The starting design was a three-helix minibinder of 69 residues, modelled against a cupin domain-containing protein from Pseudomonas. All structures and binding effects described here were computed, and none was measured.

Target sequence: MHTVPINRLSHSFATSYFDAQTAHEGQGTVLTSRVVTGPEWGCNFMDLVALLPKASIGLHEHGVNDSEIYIIISGEGEMVLAGKVFKVDQGFVLINPPRGRHALRNIGPALLKLVVLDILDR

Starting binder sequence: MKKLTKEEKELKEVKEESKEAAKEIFKKNPKLKELLIEILKQIAGSTDPEVYRVFMRNINHFSSKSSKS

Computed backbone of the complex, before any changes:
């Protein structure tokens, strides 16, 4: 293991440092905090993500080999995935397969908090 | 809730597809599963038991076969 051991990681929506960004062609502010990166964990990256009210992500695939897992921690969102539109909230686990297009919008009054996990599929 | 709306039917399909894909990913990457569990525990913490409860439900979906049929 070439990174900090798991028991030394310390990440949360309350204490981690978040960068504010606009996400792709989405609206508003998306806050991101990178937990890990690199193949030794079996992923490209894992992020904590929070969307402010009315903010959105328009994610697109740059490569054809990535899967992404979204795990909704809290808040209310509207997801576009595989050409389908549906509401999401706490407890949803969603996977965007390689070459999939997806979007996520915060439709609630609180932060929409999620974990994003990007996986290389070889 | 006797009828499935378009949204409910689409949600059911997405959930099933996501569950199958997640099983395959974590079968290939048990270390990644351990990392995710630890991070979810940290962001849930003991101060937000609702998030922890949801997390444990999701872990059961990833760690074992769905008992739904």
């Amino acid at each position: 293991m070439h990174t900090v051991p798991i028991n030394r990681l310390s990440h949360s929506f309350a204490t981690s440092y978040f960068d504010a960004q606009t996400a792709h062609e989405g609206q508003g502010t998306v806050l991101t905090s990178r937990v890990v990166t690199g193949p030794e964990w079996g992923c490209n990256f894992m992020d904590l993500v929070a969307l402010l009210p009315k903010a959105s992500i328009g994610l697109h695939e740059h490569g054809v080999n990535d899967s992404e897992i979204y795990i909704i921690i809290s808040g209310e969102g509207e997801m576009v995935l595989a050409g389908k539109v549906f509401k999401v909230d706490q407890g949803f686990v969603l996977i965007n397969p390689p070459r999939g297009r997806h979007a996520l919008r915060n439709i609630g009054p609180a932060l929409l908090k999620l974990v994003v996990l990007d996986i290389l599929d070889r | 809730m006797k009828k499935l709306t378009k949204e409910e039917k689409e949600l059911k399909e997405v959930k099933e597809e996501s569950k199958e894909a997640a099983k395959e990913i974590f079968k290939k990457n048990p270390k990644l599963k351990e990392l995710l569990i630890e991070i979810l525990k940290q962001i849930a913490g003991s101060t937000d038991p609702e998030v922890y409860r949801v997390f444990m439900r999701n872990i059961n979906h990833f760690s074992s076969k769905s008992s739904k049929s």

Binder helix 1 lay along the target strands carrying Phe86, Phe92 and Ile95. Helix 2 covered a hydrophobic surface including target Phe13, Trp41, Met46 and Ile71, while helix 3 reached target Ile73 and Gly91. All mutations below were in the binder.

The first variant put alanine in place of Leu35, which touched target Val36, Trp41 and Met46, and tyrosine in place of Glu38, which touched target Ile6. Predicted binding was weaker. No reliable pose emerged, though alanine was probably too short to cover leucine's hydrophobic patch.

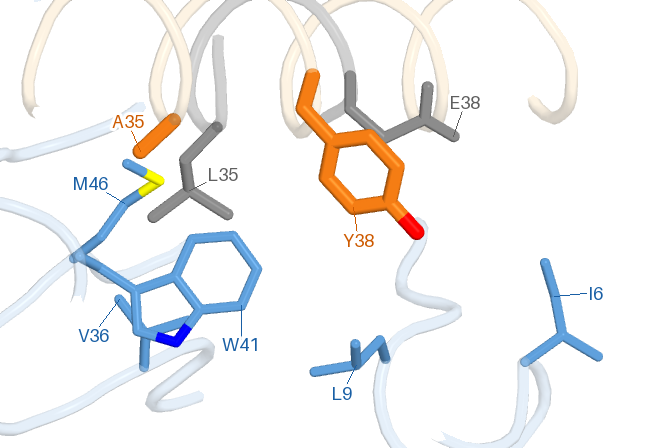
Alanine in place of Leu35 and tyrosine in place of Glu38 near target Ile6, Trp41 and Met46, with old side chains gray, new ones orange and target residues blue. In every panel, a dashed line is a polar contact in that particular model; the text follows the consensus of the predictions, so the two can differ.

Next came valine in place of Leu11, which lay against target Phe86 and Phe92, and isoleucine in place of Phe55, which had no lasting target contact. Predicted binding was stronger, and both mutations were kept. Val11 retained Phe86 while Ile55 reached target Ile73, suggesting that compact, branched side chains fitted these strands.

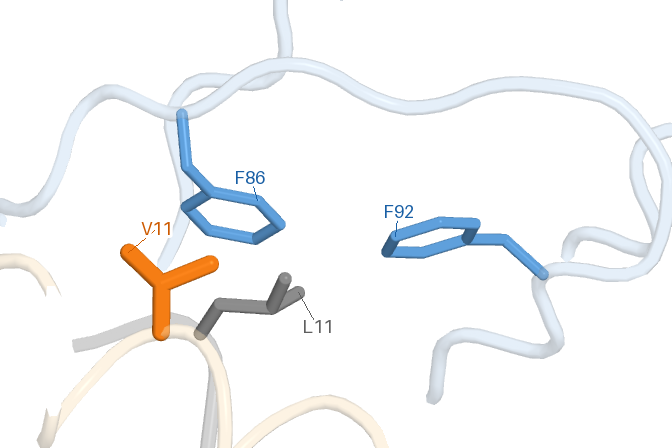
Valine in place of Leu11, beside target Phe86 and Phe92.

The following variant had tryptophan in place of Lys15, tyrosine in place of Leu32 and phenylalanine in place of Glu38. Lys15 had touched target Phe92, Leu32 target Cys43, and Glu38 nothing consistently. The set was predicted to impair binding greatly. The binder could not be placed reliably, perhaps because the added rings crowded the interface.

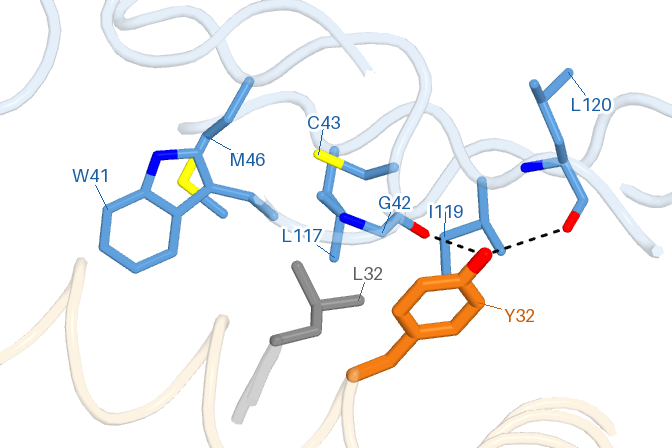
Tyrosine in place of Leu32, near target Trp41, Cys43 and Leu117.

Tyrosine in place of Phe26, which met target Ile69 and Leu117, was paired with leucine in place of Ile43, which met target Phe13. Predicted binding was much weaker. No dependable pose was found, but a hydroxyl among hydrophobic neighbours or an altered branch point could have been costly.

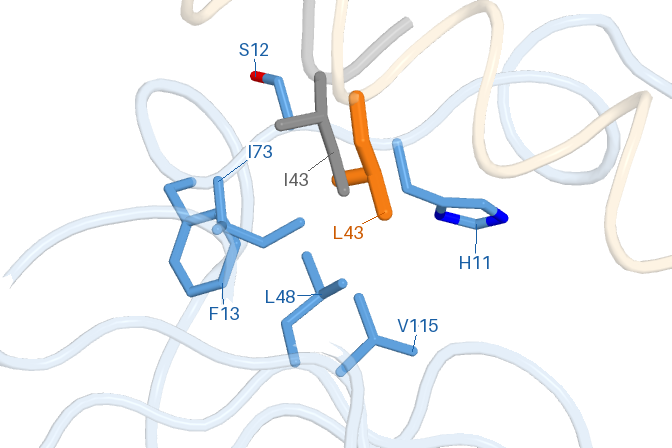
Leucine in place of Ile43, near target Phe13, Leu48 and Ile73.

Another variant carried lysine in place of Ala22, next to target Ile95, and isoleucine in place of Leu36, which touched target Met46, Ile71 and Leu117. These were predicted to impair binding severely. The binder shifted, and Ile36 kept only Ile71. Lys22 still met Ile95, where a long, charged side chain may have been hard to accommodate.

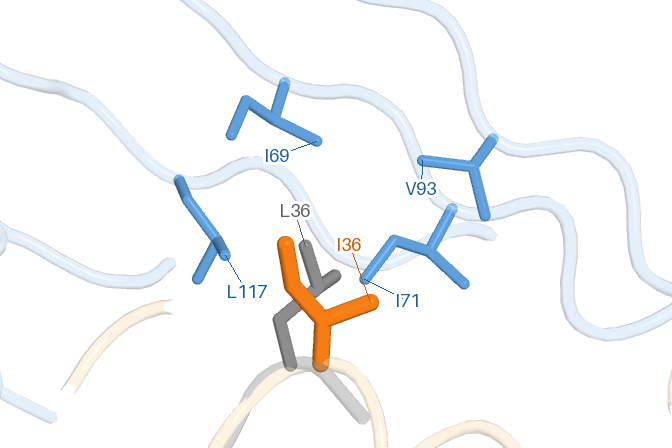
Isoleucine in place of Leu36 near target Ile71 and Leu117, with the old binder overlaid on the new pose.

Arginine in place of Glu10, lysine in place of Ser46 and alanine in place of Val51 were then combined. Glu10 had formed a salt bridge with target Lys84, Ser46 had grazed target Ser12, and Val51 had touched target Ser74. The trio was predicted to improve binding and joined the best design so far. Arg10 still lay against Lys84, binder Glu7 took over the salt bridge, Ala51 met target Gln90, and Lys46 made no lasting contact. Binder Val14 gained target Ala82 and Phe86, so helix 1 may have settled better.

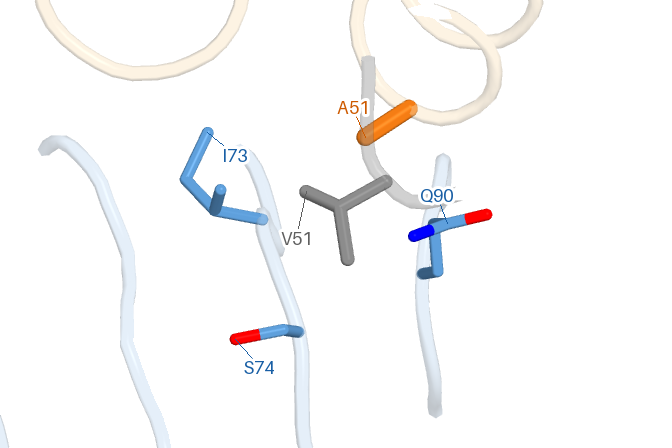
Alanine in place of Val51, near target Ile73, Ser74 and Gln90.

The next variant had glutamine in place of Lys15, leucine in place of Ile43 and lysine in place of Arg53. Lys15 had covered target Phe86 and Phe92, Ile43 had met target Phe13, Leu48 and Ile73, and Arg53 had no regular partner. Predicted binding was far weaker. Leu43 kept the same neighbours. Gln15 hydrogen-bonded to the backbone of target Val93 but left Phe86, and binder Glu7 lost its salt bridge, possibly outweighing the new bond.

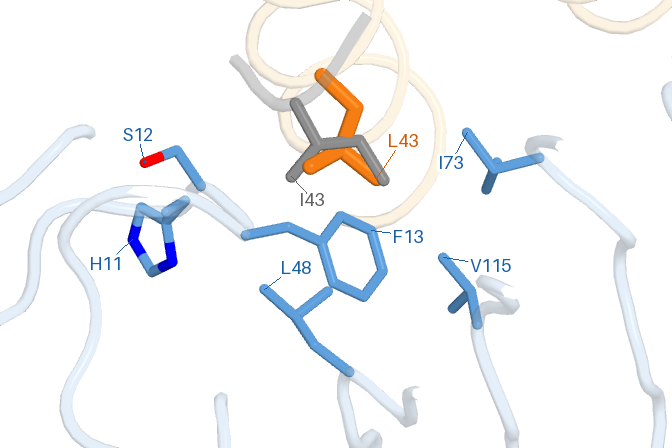
Leucine in place of Ile43, beside target Phe13, Leu48 and Ile73.

Leucine in place of Val11, which touched target Lys84 and Phe86, came with alanine in place of Asn58, which hydrogen-bonded to the backbone of target Gly91. The pair was predicted to impair binding sharply. Leu11 traded Lys84 for target Phe92, and binder Glu7's salt bridge broke. Alanine could not make asparagine's side-chain hydrogen bond, a plausible further cost.

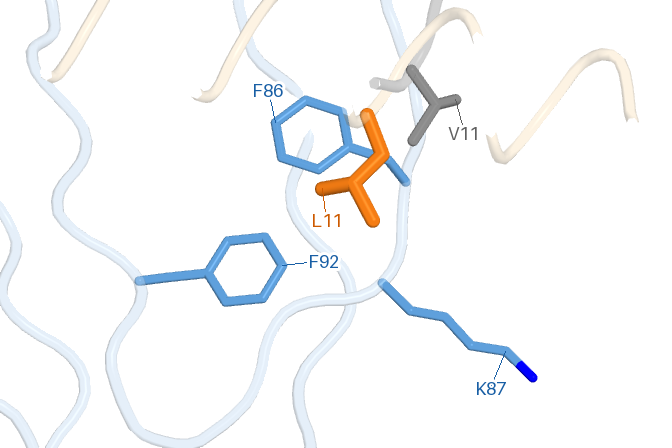
Leucine in place of Val11 near target Phe86 and Phe92, with the old binder overlaid on the new pose.

One variant used methionine in place of both Val11, against target Lys84 and Phe86, and Phe26, against target Ile69 and Leu117. Predicted binding was weaker. Met11 kept only Phe86, and Met26 merely brushed the ring's former partners. Flexible chains apparently filled these sites less well.

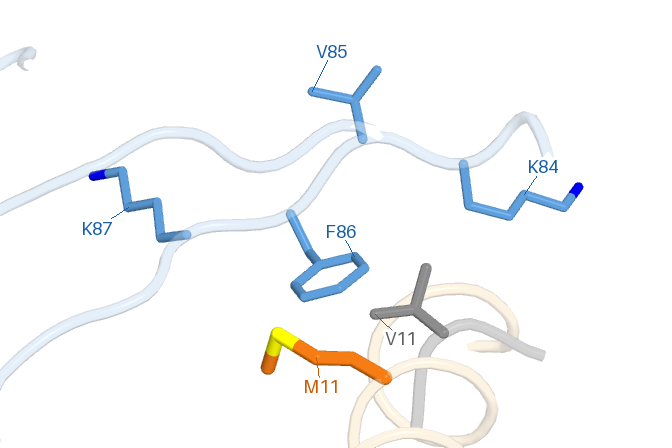
Methionine in place of Val11, near target Lys84 and Phe86.

Leucine in place of Ala51, beside target Gln90, was tried with alanine in place of Asn58, the partner of target Gly91. Here predicted binding was much weaker. Leu51 added target Ile73, but the Gly91 hydrogen bond and binder Glu7's salt bridge disappeared. Both variants with Ala58 pointed to the value of that backbone bond, though neither isolated it.

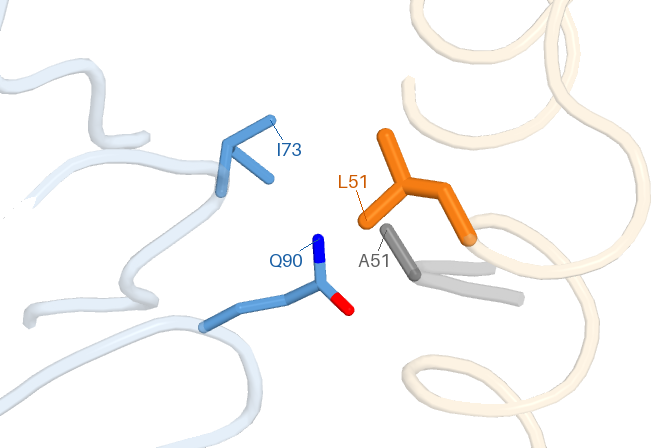
Leucine in place of Ala51, near target Ile73 and Gln90.

Then came glutamine in place of Glu7, salt-bridged to target Lys84, and lysine in place of Ile59, which rested on target Val93. Together they were predicted to impair binding greatly. Gln7 hydrogen-bonded to the backbone of target Val85, and Lys59 had no steady partner. One new bond probably could not replace both a charge pair and hydrophobic packing.

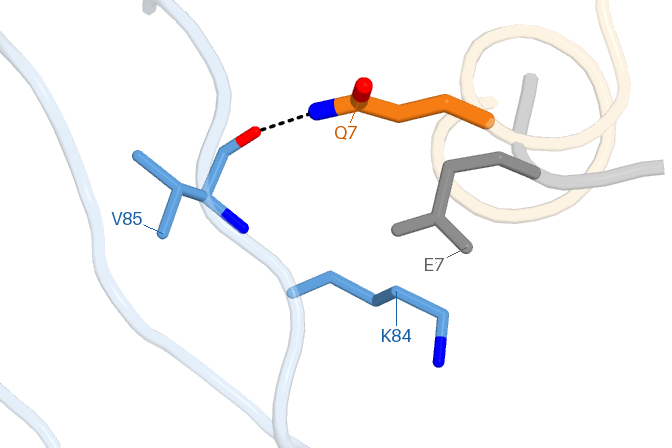
Glutamine in place of Glu7, near target Lys84 and Val85.

Isoleucine in place of Val14, which touched target Leu81, Ala82 and Phe86, accompanied leucine in place of Ile43, among target Phe13, Leu48 and Ile73. Predicted binding was weaker. Ile14 kept only Phe86, perhaps nudging helix 1 aside. Leu43 retained all its partners, so contacts alone did not explain its recurring presence in poorer variants.

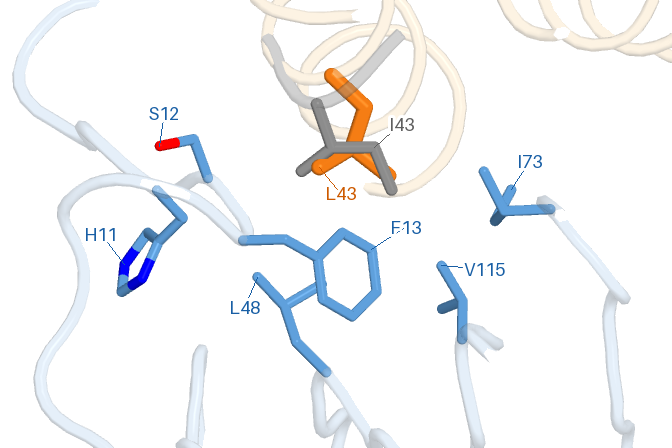
Leucine in place of Ile43, shown with target Phe13, Leu48 and Ile73.

A further variant put phenylalanine in place of Asn29, a loop residue hydrogen-bonded to the backbone of target Gly42, and methionine in place of Ile55, which touched target Ile71, Ile73 and Gly91. It was predicted to impair binding severely. No trustworthy pose resulted, leaving loss of the polar bond and looser packing as possible causes.

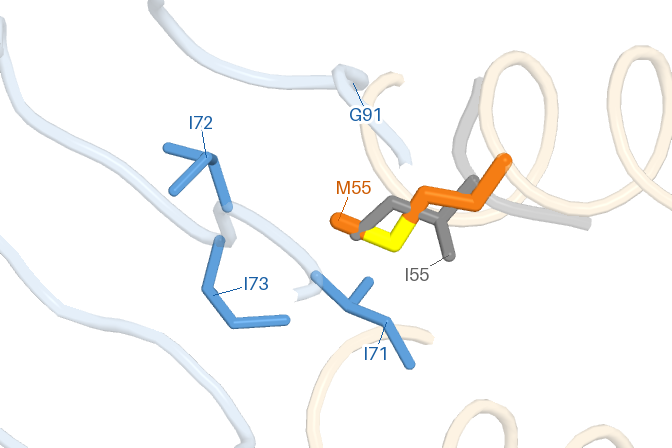
Methionine in place of Ile55, near target Ile71, Ile73 and Gly91.

Arginine was introduced in place of Lys19 and in place of Glu50, which only grazed target Val93 and Gln90, respectively. Predicted binding was weaker. Neither arginine found a firm partner, and binder Glu7 lost its salt bridge. The local contacts offered no clear explanation.

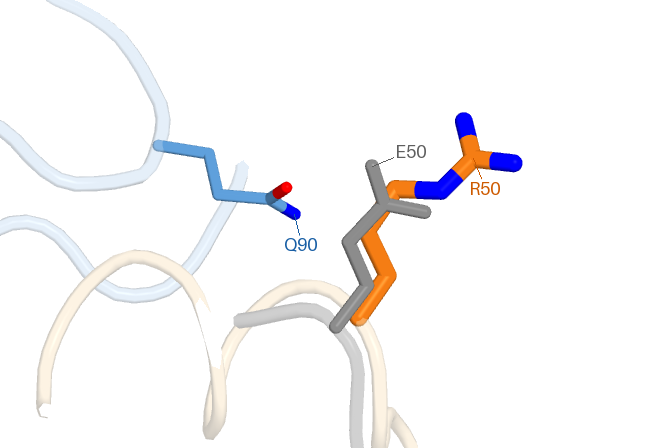
Arginine in place of Glu50, near target Gln90.

Next were valine in place of Ile25, which touched target Ile69 and Ile95, and lysine in place of Val54, which touched target Gly91. Predicted binding was stronger, and both mutations were carried forward. Val25 kept Ile69 while binder Ala22 picked up Ile95. Lys54 lay along target Gln90 and hydrogen-bonded to it, so a long side chain with a polar tip seemed to suit this loop.

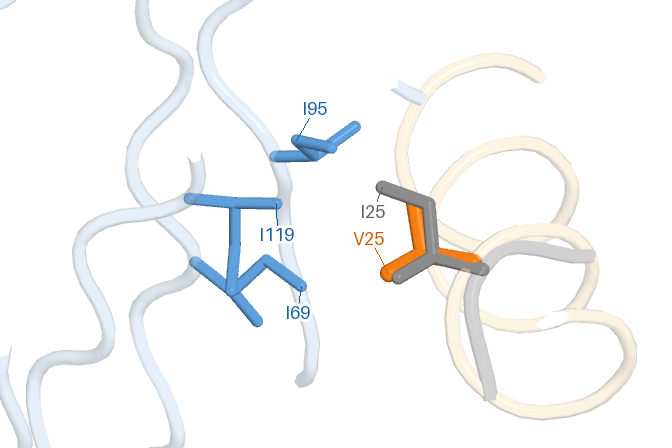
Valine in place of Ile25, near target Ile69, Ile95 and Ile119.

Glutamate in place of Lys15, which covered target Phe86 and Phe92, was combined with leucine in place of Ala51, beside target Gln90. This was predicted to impair binding greatly. Glu15 lost Phe86, perhaps because it offered less hydrocarbon and no positive charge to the rings. Leu51 reached target Ile73, but binder Lys54's hydrogen bond moved to the backbone of Gln90.

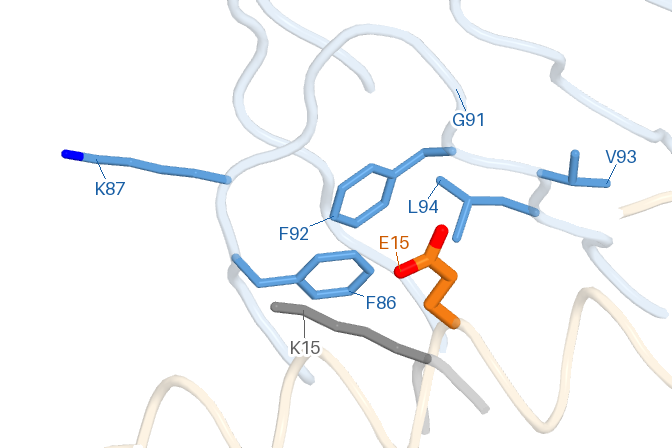
Glutamate in place of Lys15, near target Phe86 and Phe92.

Another variant had isoleucine in place of Val14, valine in place of Ala22 and leucine in place of Ala51. Val14 had touched target Leu81 and Ala82, Ala22 target Ile69 and Ile95, and Ala51 target Gln90. Predicted binding was weaker. Each larger residue gained neighbours, yet binder Lys54 lost its hydrogen bond to Gln90, suggesting that the bulk disturbed a close fit.

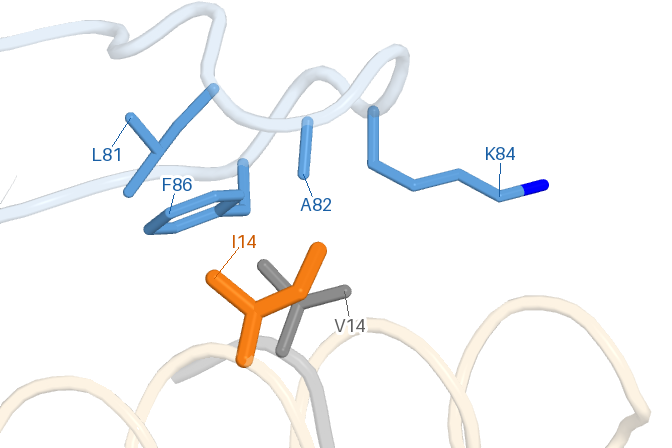
Isoleucine in place of Val14, near target Leu81, Ala82, Lys84 and Phe86.

Glutamate in place of Lys15, against target Phe86 and Phe92, was also paired with valine in place of Ala44, which had no lasting target contact. The pair was predicted to impair binding. Val44 only brushed target Ile73, Glu15 again lost Phe86, and binder Glu7's salt bridge broke. Lysine's longer reach may have helped seat helix 1.

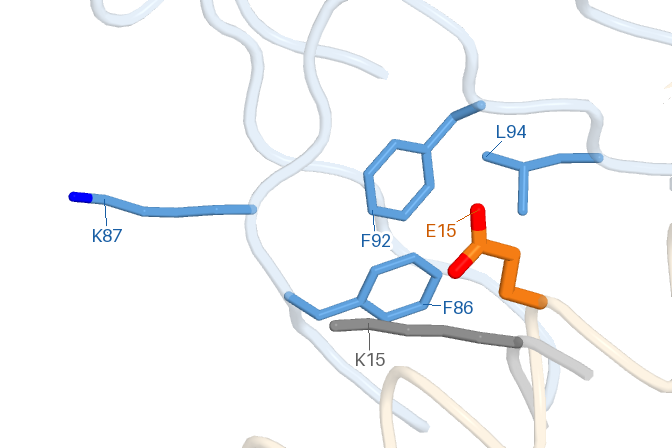
Glutamate in place of Lys15, beside target Phe86, Phe92 and Leu94.

The best design overall carried Arg10, Val11, Val25, Lys46, Ala51, Lys54 and Ile55. Its modelled interface was confident, and its predicted binding was much stronger than the starting design's.

Final binder sequence: MKKLTKEEKRVKEVKEESKEAAKEVFKKNPKLKELLIEILKQIAGKTDPEAYRKIMRNINHFSSKSSKS

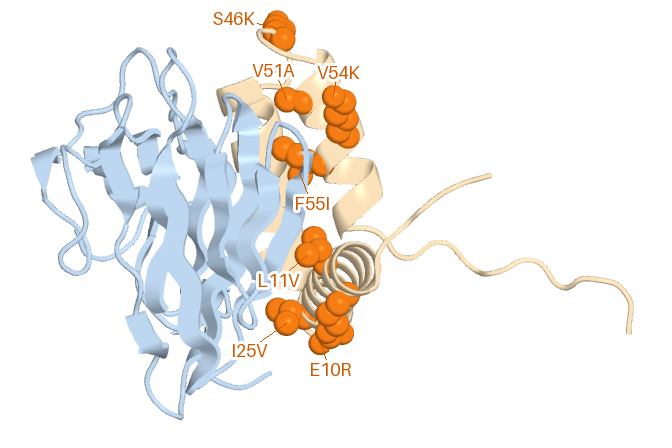
The final complex, with the target pale blue, the binder pale orange and side chains that differ from the start as orange spheres.

Since mutations came in groups, the preferences at single positions remained inferences. The predictions favored a closely fitted hydrophobic core, with binder Leu32, Leu35, Leu36, Ile39 and Ile43 spanning the target from Trp41 and Met46 to Phe13. Binder Phe26 suited target Ile69 and Leu117, and binder Ile55 and Ile59 suited target Ile73 and Val93, respectively. Small side chains were favored at binder positions 11, 14, 22, 25 and 51.

Around this core, the predictions favored an acid at binder position 7 for target Lys84, lysine at 15 across target Phe86 and Phe92, and lysine at 54 for target Gln90. Binder Ser18, Gln42 and Asn58 supplied hydrogen bonds to the target backbone. The changes to avoid, by these predictions, were added bulk at snug sites, reshaped core side chains such as leucine at binder position 43, and removal of polar partners, even when new contacts appeared in exchange.